Designing a Minibinder for a Gamma-Glutamylcyclotransferase Family Protein

Target, from a Planctomycetaceae bacterium: MFPHDTPDPARTLIFAYGTLMRGECRHQYLDNQQFLGEALTLPKYRLVNCGTYPGLLDAPESGQSVYGEVWAVSAACKRVLDEVEGVDDKLYEARTVQLGSQFAASPVIAYFYLPDASALPVIDPDWRKFSST

Starting binder, 83 residues: MDRDRDREREERERERREFEELYRELERLLRNPVPPILRVEVEDAREAYRRFRRGGNAKNLIFAVRIALRLVTRWFRELERER

Here is the predicted structure of the unmutated complex.
């Protein structure tokens, strides 16, 4: 724990809604990063089951509020997350997500699922309910 | 019509062969230990392979294997540079 917080000009805010959350199987990738709080998206998104991990999709007409956590991550951590999320493989795309409450005015990045999801099951917009089973 | 069906069958067969080849390479590398943080990617790739063997769609499942293979390969390359 630092004696006081020093700004990190290269930090990115990440909305973790799946396996990166506290208690989820990939959470170790966020080791030593700063937890800022829990959040809900605006009701413009949908969560689908991609197998062992969820996918976030736009759903501007019939969407739900997706539960997640906001983390401030270093540039080095962001590069690792991009690799783990397969950004270069076009598995996920890193882009801004619209959150409510204390993060509504902040540019927060989420990983959006890119492959065709039309055949994937829609699931509860809180991944923790699905993964705890 | 028959030509389109043949092209699709050939593409699926190619994708399945690639999946098998990448997975074999991953398991070859895993004869040596990996750090704990990479075990999640390895287990995800192994689950993807199990689903593939049960008839799952190689096109969607291969991402887990590609990601795991890339990260594990980098780990061992970095290990060799430190010698």
């Amino acid at each position: 724990m630092f004696p006081h917080d020093t700004p990190d000009p290269a930090r990115t805010l990440i909305f973790a809604y799946g396996t990166l959350m506290r208690g989820e199987c990939r959470h170790q990738y966020l080791d030593n990063q700063q937890f800022l709080g829990e959040a809900l998206t605006l009701p413009k998104y949908r969560l689908v089951n991609c197998g062992t991990y969820p996918g976030l999709l736009d759903a501007p007409e019939s969407g739900q509020s997706v539960y997640g956590e906001v983390w401030a991550v270093s540039a080095a951590c962001k590069r690792v997350l991009d690799e783990v999320e397969g950004v270069d493989d076009k598995l996920y795309e890193a882009r801004t997500v619209q959150l409510g409450s204390q993060f509504a005015a902040s540019p927060v990045i989420a990983y959006f699922y890119l492959p065709d999801a039309s055949a994937l099951p829609v699931i509860d917009p809180d991944w923790r309910k699905f993964s705890s089973t | 019509m028959d030509r389109d069906r043949d092209r699709e069958r050939e593409e699926r067969e190619r994708e399945r062969r690639e999946f098998e080849e990448l997975y074999r390479e991953l398991e070859r590398l895993l004869r040596n230990p990996v750090p704990p943080i990479l075990r999640v990617e390895v287990e995800d790739a192994r689950e993807a392979y199990r689903r593939f063997r049960r008839g799952g769609n190689a096109k969607n499942l291969i991402f887990a294997v590609r990601i795991a293979l890339r990260l594990v390969t980098r780990w061992f390359r970095e290990l060799e540079r430190e010698r």

The site combines helical target residues (Gln28, Tyr29, Glu83, Val84) with loops bearing Cys25, Arg26, Thr52 and Asp89. On the binder's second helix, Ile37, Val40, Glu41 and Asp44 face the target's Cys25 to Tyr29 stretch and Thr52. Its third helix presents Phe63, Ile67, Arg70 and Arg74 to the stretch from Glu83 to Leu91.

All structures and binding effects described here are computed, and none has been measured. Each variant is made from, and compared with, the best design so far, called the template. Mutations are always in the binder.

1. Val40 to Phe with Glu41 to Tyr is expected to reduce affinity greatly. Phe40 touches the same target residues as valine, Cys25 and Arg26. Tyr41 reaches the target's Val84 but replaces a salt bridge to its Arg26 with a hydrogen bond. The binder's Asp44 also loses its bridge to that arginine, and its Ile67 shifts off Val84. Two added rings may crowd this region.

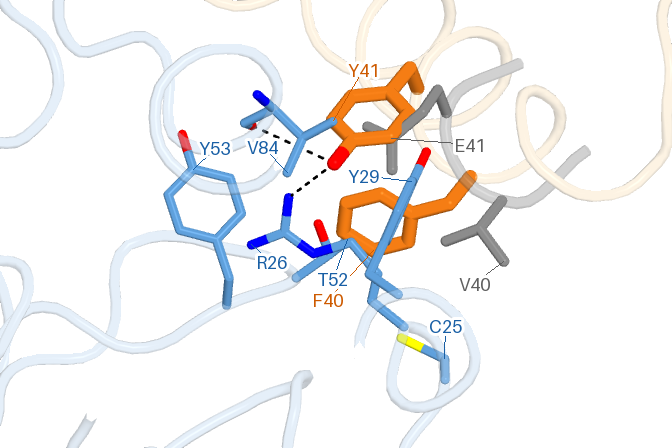
Glu41 to Tyr and Val40 to Phe near target Cys25, Arg26, Tyr29 and Val84, with old side chains gray, new ones orange and target residues blue. These views use one predicted model apiece and draw its polar contacts as dashes; the description keeps to bonds found in a majority of the models.

2. The next variant combines Glu41 to Asp, Asp44 to Tyr and Ile67 to Leu. Predicted binding is sharply reduced. The complex cannot be modelled reliably, so the new contacts are unknown. Both original acids paired with the target's Arg26, and shortening one while making the other aromatic could disrupt that pairing.

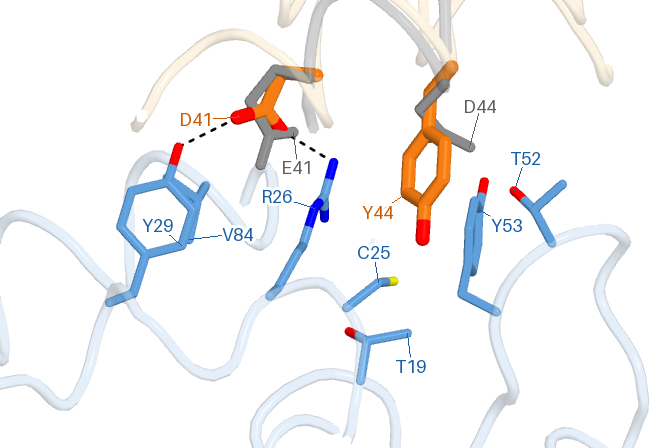
Asp44 to Tyr and Glu41 to Asp near target Arg26, Tyr29 and Thr52.

3. With Ile37 to Glu, Phe63 to Leu and Arg70 to Lys, predicted binding is reduced. Leu63 still rests on the target's Asp89 and Leu91, and Lys70 keeps the salt bridge to that aspartate. Glu37 retains a backbone hydrogen bond to target Tyr29 but no longer packs against it or Gln28, while binder Ile67 leaves target Val84. Lost nonpolar packing is a plausible cause.

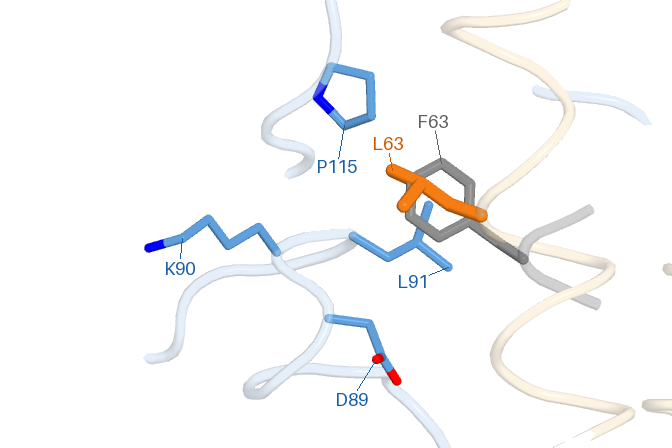
Phe63 to Leu beside target Asp89, Leu91 and Pro115.

4. Together, Ile37 to Leu, Glu41 to Leu and Asn60 to His are expected to enhance affinity. Leu37 preserves isoleucine's contacts. Leu41 gives up polar bonds to the target's Arg26 and Tyr29 and lies against its Tyr29 and Val84, a surface suited to a hydrocarbon side chain. Where Asn60 had no lasting contact, His60 packs against target Tyr113 and Leu120, hydrogen-bonds to Tyr113 and makes a backbone hydrogen bond with Tyr53. Either new patch could explain the gain. All three mutations enter the template.

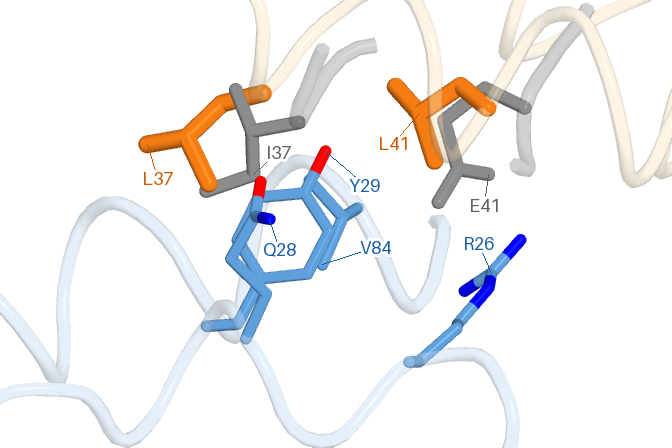
Glu41 to Leu and Ile37 to Leu against target Arg26, Gln28, Tyr29 and Val84.

5. Ala64 to Pro is paired with Arg83 to Gln, and predicted binding is improved. Alanine had no stable partner, whereas the proline ring sits against the target's Tyr53. Proline often stacks well on aromatic rings, which may outweigh its usual cost in a helix. Binder position 83 stays off the interface, making Pro64 the likelier contributor. Both mutations are carried forward.

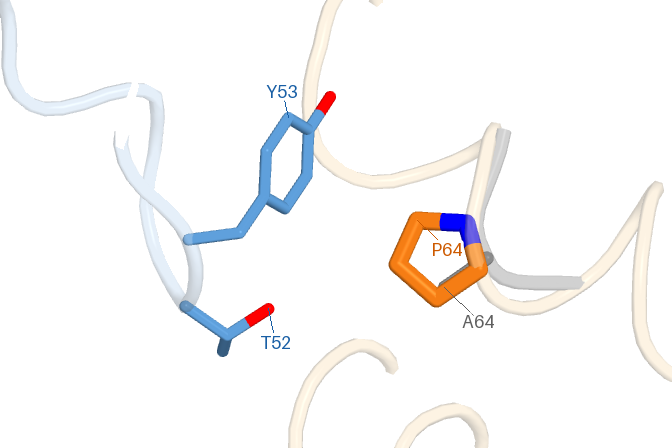
Ala64 to Pro beside target Thr52 and Tyr53.

6. Asp44 to Glu, Arg51 to Leu and Arg70 to Lys are jointly expected to enhance affinity. In the current template, Asp44 pairs with the target's Arg26 but has no hydrogen bond to its Thr52; the longer Glu44 manages both. Leu51 packs against target Gly51, where arginine had bonded to the backbone. Lys70 keeps the bridge to target Asp89, though not arginine's bond to the Glu83 backbone. The binder's His60 also gains a hydrogen bond to the backbone of target Asp116. The credit cannot be divided, and all three mutations join the template.

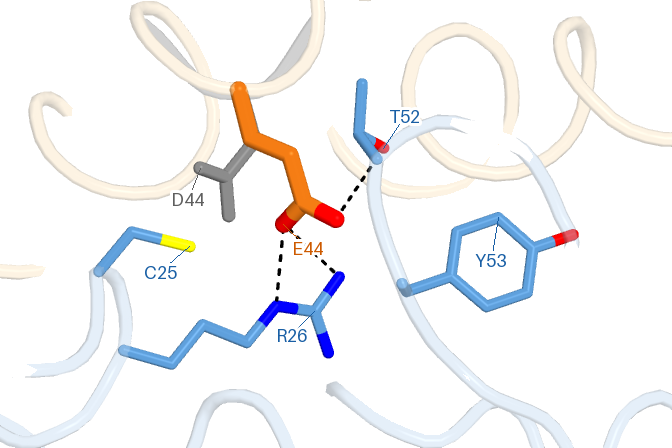
Asp44 to Glu among target Cys25, Arg26, Thr52 and Tyr53.

7. After Asp2 to Arg and Leu51 to Val, predicted binding is essentially unchanged. Binder position 2 is away from the interface, and Val51 moves the contact from the target's Gly51 to its Thr52. The binder's Glu44 loses its hydrogen bond to that threonine but gains packing on target Cys25 and Arg26, so these shifts may cancel. The template stays.

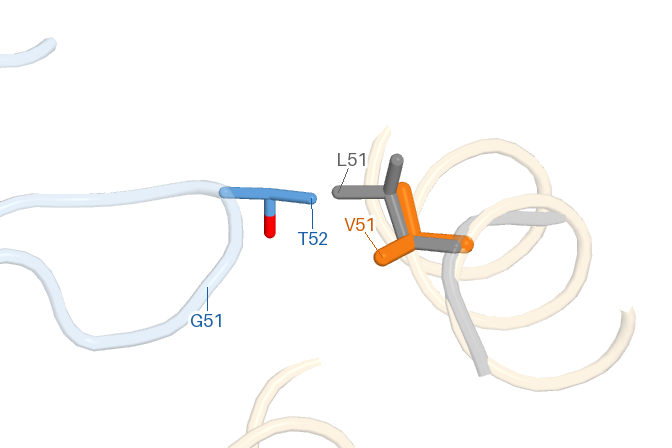
Leu51 to Val beside target Gly51 and Thr52.

8. Combining Leu37 to Lys, Ala48 to Met and Leu51 to Val is expected to reduce affinity greatly. Lys37 keeps leucine's contacts with target Gln28 and Tyr29. Met48 presses on the target's Thr52 and Tyr53, where alanine only grazed Thr52, and binder residues 51 and 61 both lose target Gly51. Since Val51 was tolerated before, methionine may be pushing this loop away, although the new charge at 37 could also matter.

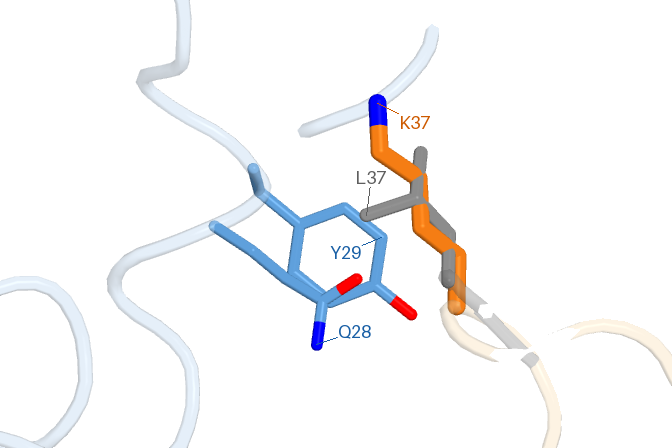
Leu37 to Lys against target Gln28 and Tyr29.

9. Tyr23 to Phe with Pro36 to Asp leaves predicted binding about the same. Binder residue 23, on the first helix, has no persistent target contact, and residue 36 only brushes the target's Gln28 in either form. Neither mutation is kept.

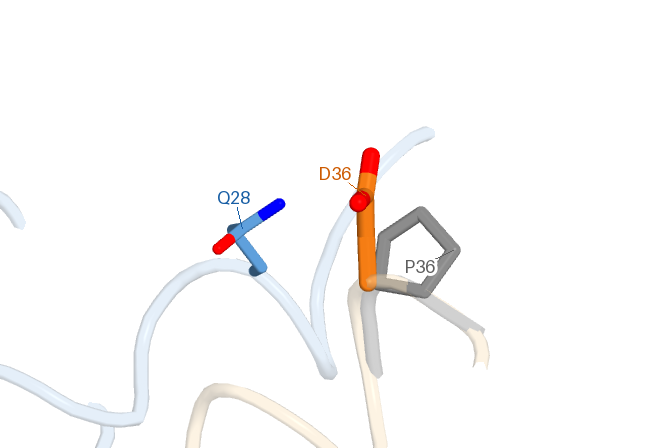
Pro36 to Asp near target Gln28.

10. For Glu20 to Leu, Pro36 to Asp and Leu51 to Val, no real change in affinity is expected. Leu20 is off the interface, and Asp36 remains at its margin. Val51 again settles on the target's Thr52, with the same rearrangement around binder Glu44 as in variant 7. The template is retained.

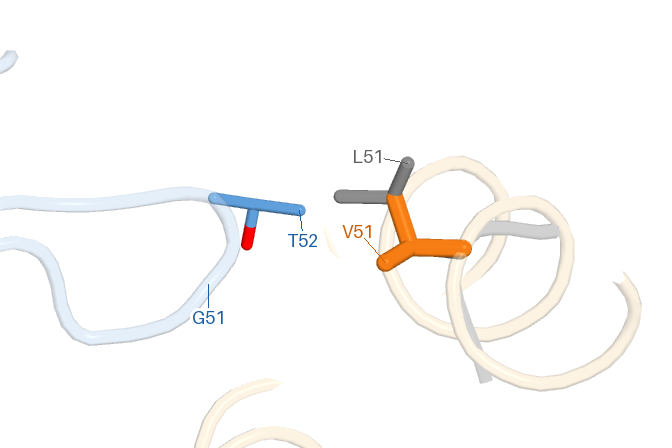
Leu51 to Val next to target Gly51 and Thr52.

11. Three alanine mutations come together: Glu47 to Ala, Phe63 to Ala and Glu82 to Ala. Predicted binding holds steady. Ala47 gives up most of the contact with target Thr52. Ala63 loses the target's Pro115 but still touches its Leu91 and now its Tyr53, while residue 82 has no partner either way. Even a large interface ring can apparently be dispensable. The template does not change.

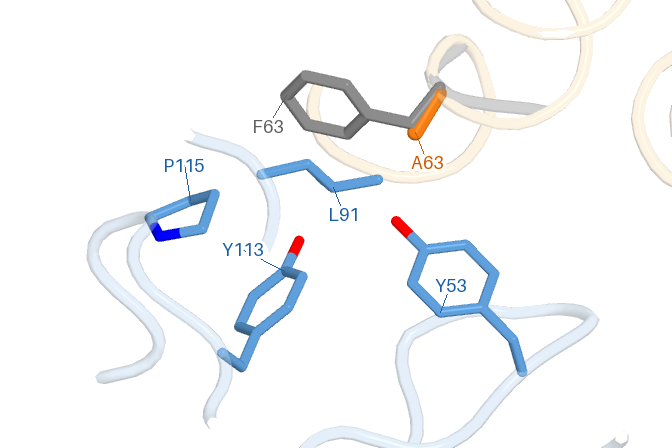
Phe63 to Ala among target Tyr53, Leu91, Tyr113 and Pro115.

12. When Pro36 to Asp accompanies Glu44 to Asp, predicted binding is reduced. Asp44 keeps the salt bridge to the target's Arg26 but lacks the hydrogen bond to its Thr52, and binder His60 loses its bond to target Asp116. Asp36 still hardly meets the target and was harmless twice before, so suspicion falls on the shorter acid at 44 or on the combination.

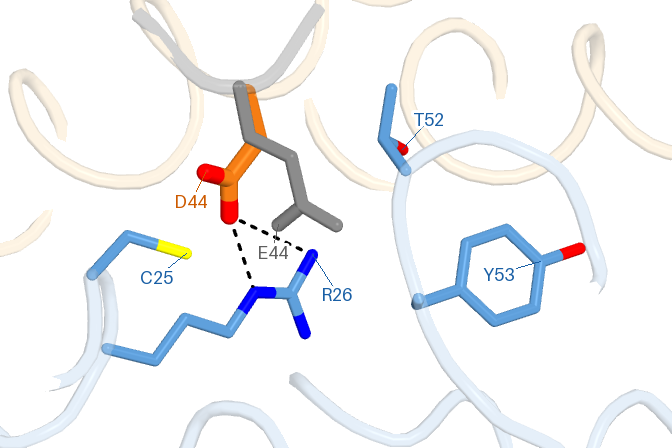
Glu44 to Asp near target Arg26 and Thr52.

13. Glu44 to Asp, this time with Leu51 to Val, leaves predicted binding effectively unchanged. Asp44 again holds target Arg26 without bonding to Thr52. Here, however, Val51 packs on that threonine, and binder His60 keeps its bond to target Asp116 while adding contact with Cys50. The cost of the shorter acid seems to depend on its surroundings. The template keeps Glu44 and Leu51.

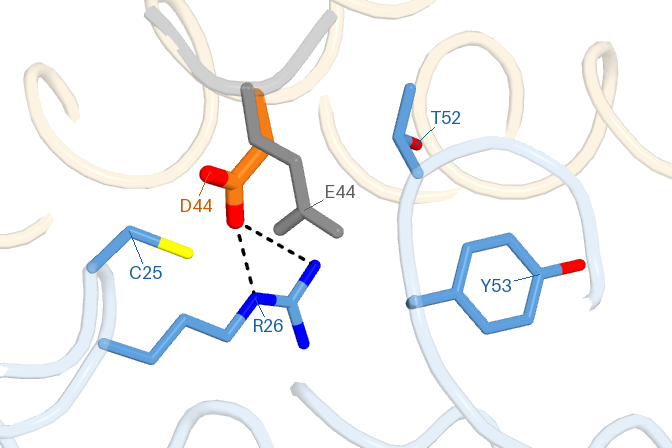
Glu44 to Asp with target Cys25, Arg26, Thr52 and Tyr53.

14. Arg28 to Ala and Leu79 to Ala are expected to have little effect on affinity. These binder positions, on the first and third helices, make no sustained contact with the target before or after. Neither mutation is adopted.

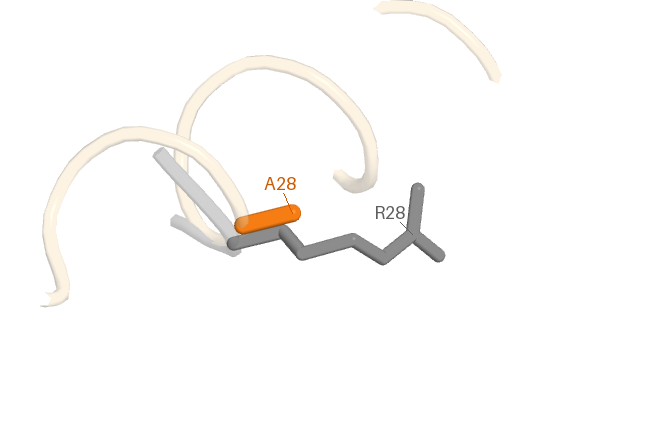
Arg28 to Ala, with no target residue close enough to draw.

15. With Leu41 to Asn, Glu47 to Ala and Arg74 to Ala, predicted binding is strongly reduced. Asn41 hydrogen-bonds to the target's Tyr29 and still touches it, but loses leucine's packing on Arg26 and Val84. Ala74 cannot form the salt bridge to target Glu83. Ala47 again only skims target Thr52, which was tolerated in variant 11, so the damage probably comes from position 41, position 74 or both.

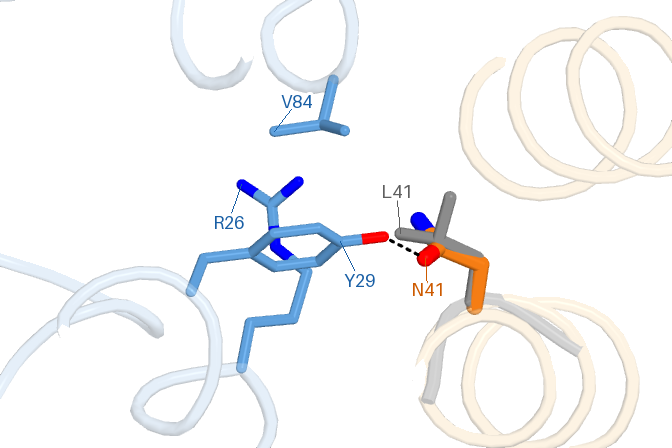
Leu41 to Asn among target Arg26, Tyr29 and Val84.

16. The set Phe63 to Met, Leu71 to His and Arg74 to Tyr is expected to reduce affinity. Met63 keeps the target's Leu91 but loses its Pro115. His71 packs on target Glu83 and bonds to its backbone, where leucine made only glancing contact. Tyr74 loses the salt bridge to that glutamate and finds no other partner. As position 63 accepted even alanine, the missing charge pair is a reasonable suspect.

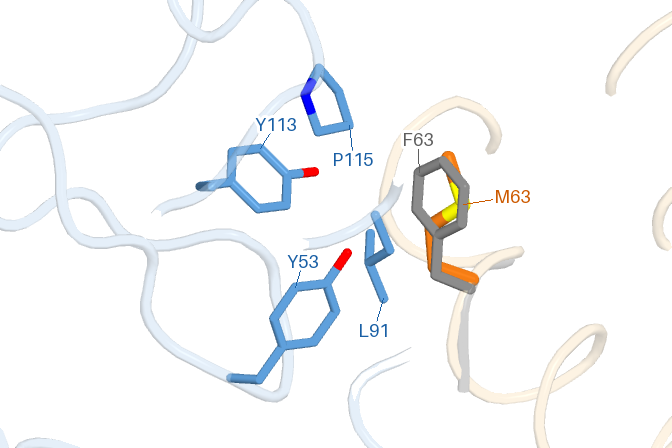
Phe63 to Met near target Tyr53, Leu91 and Pro115.

17. Ile67 to Leu plus Lys70 to Tyr gives greatly reduced predicted binding. Leu67 packs on the target's Val84 as isoleucine did, but the uncharged Tyr70 loses the salt bridge to its Asp89. Hydrogen bonds from binder Glu44 to target Thr52 and from binder His60 to target Asp116 also disappear. The lost bridge is the clearest explanation, though Leu67 also featured in variant 2 and may contribute.

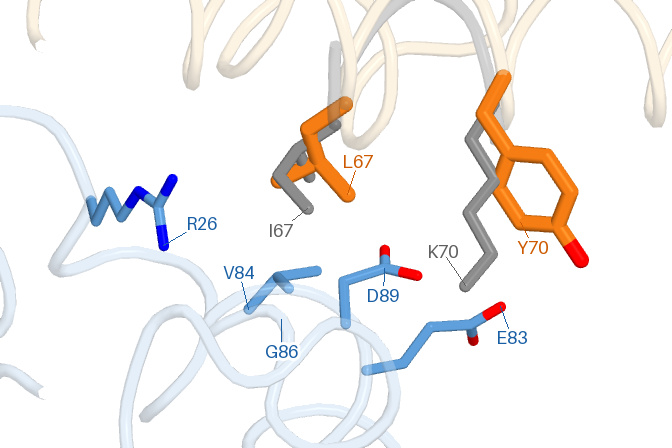
Ile67 to Leu and Lys70 to Tyr near target Glu83, Val84, Gly86 and Asp89.

18. Leu37 to Arg, Glu44 to His and His60 to Leu are together expected to reduce affinity substantially. Arg37 holds the target's Tyr29 but loses its Gln28. His44 bonds to target Thr52 and packs on Cys25 and Tyr53, yet forfeits the Arg26 salt bridge. Leu60 touches target Cys50 and Leu120 and keeps the backbone bond with Tyr53, but its nonpolar side chain cannot replace histidine's bonds to Tyr113 and Asp116. Any of these losses could matter.

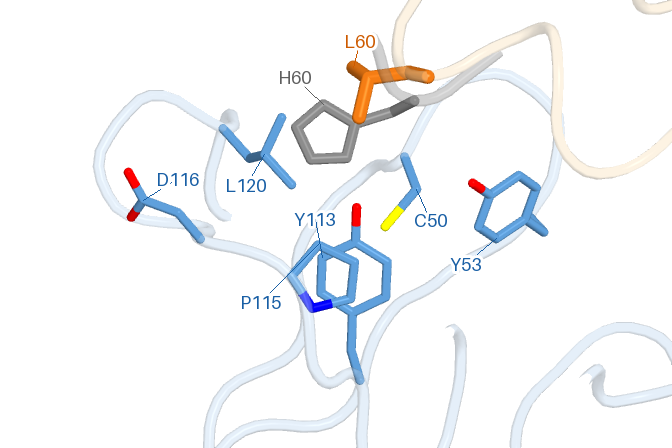
His60 to Leu among target Cys50, Tyr53, Tyr113, Asp116 and Leu120.

19. With Leu37 to Ile, Leu41 to Val and His60 to Arg, predicted binding is much reduced. Ile37 loses the target's Gln28, and the shorter Val41 reaches its Val84 but neither Arg26 nor Tyr29. Arg60 retains only packing on target Leu120, with none of histidine's hydrogen bonds. Binder residues 51 and 61 also leave target Gly51. Similar chemistry at 37 and 41 and a polar group at 60 appear insufficient without the matching length and shape.

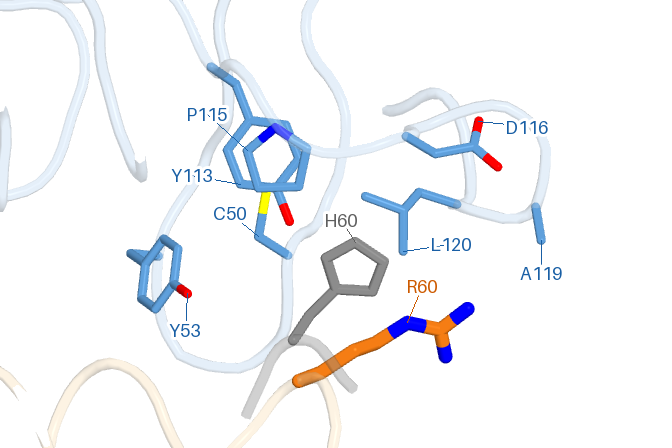
His60 to Arg near target Tyr53, Tyr113, Asp116 and Leu120.

The best design overall is variant 6, which accumulates Leu37, Leu41, Glu44, Leu51, His60, Pro64, Lys70 and Gln83. Its interface is modelled with confidence, and its predicted binding is greatly improved over the start.

Final binder: MDRDRDREREERERERREFEELYRELERLLRNPVPPLLRVLVEEAREAYRLFRRGGNAKHLIFPVRIALKLVTRWFRELEREQ

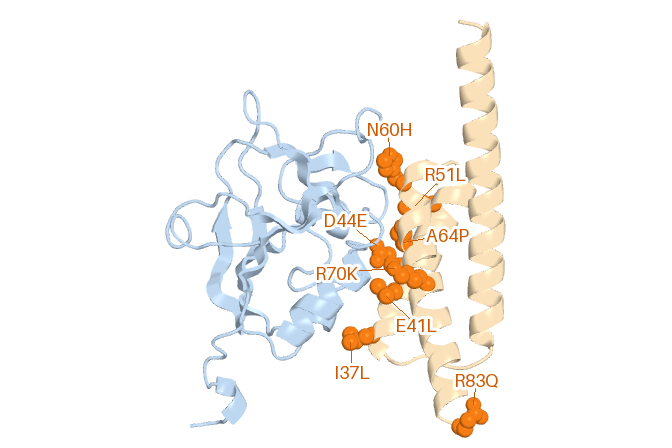
The final complex, with the target pale blue, the binder pale orange and side chains that differ from the start as orange spheres.

Because the mutations came in groups, the preferences at individual positions are inferences. On the second helix, the predictions favor medium-sized nonpolar side chains, Leu37, Val40 and Leu41, over the target's Arg26, Gln28, Tyr29 and Val84. They favor an acid at 44 to pair with target Arg26, preferably glutamate, which can also reach Thr52. On the third helix, they favor histidine at 60 for packing and hydrogen bonding around target Tyr53, Tyr113, Asp116 and Leu120, with Pro64 against Tyr53 and Ile67 against Val84. Positive side chains at 70 and 74 complete the interface by pairing with target Asp89 and Glu83.

Binder positions 47 and 63 tolerate alanine, 51 usually accepts valine, and the first-helix positions tested seem to matter little. The predictions argue against charge at 37, aromatic bulk at 40 and 41, shorter side chains at 41, a large residue at 48, replacing His60, and removing the charges at 44, 70 or 74.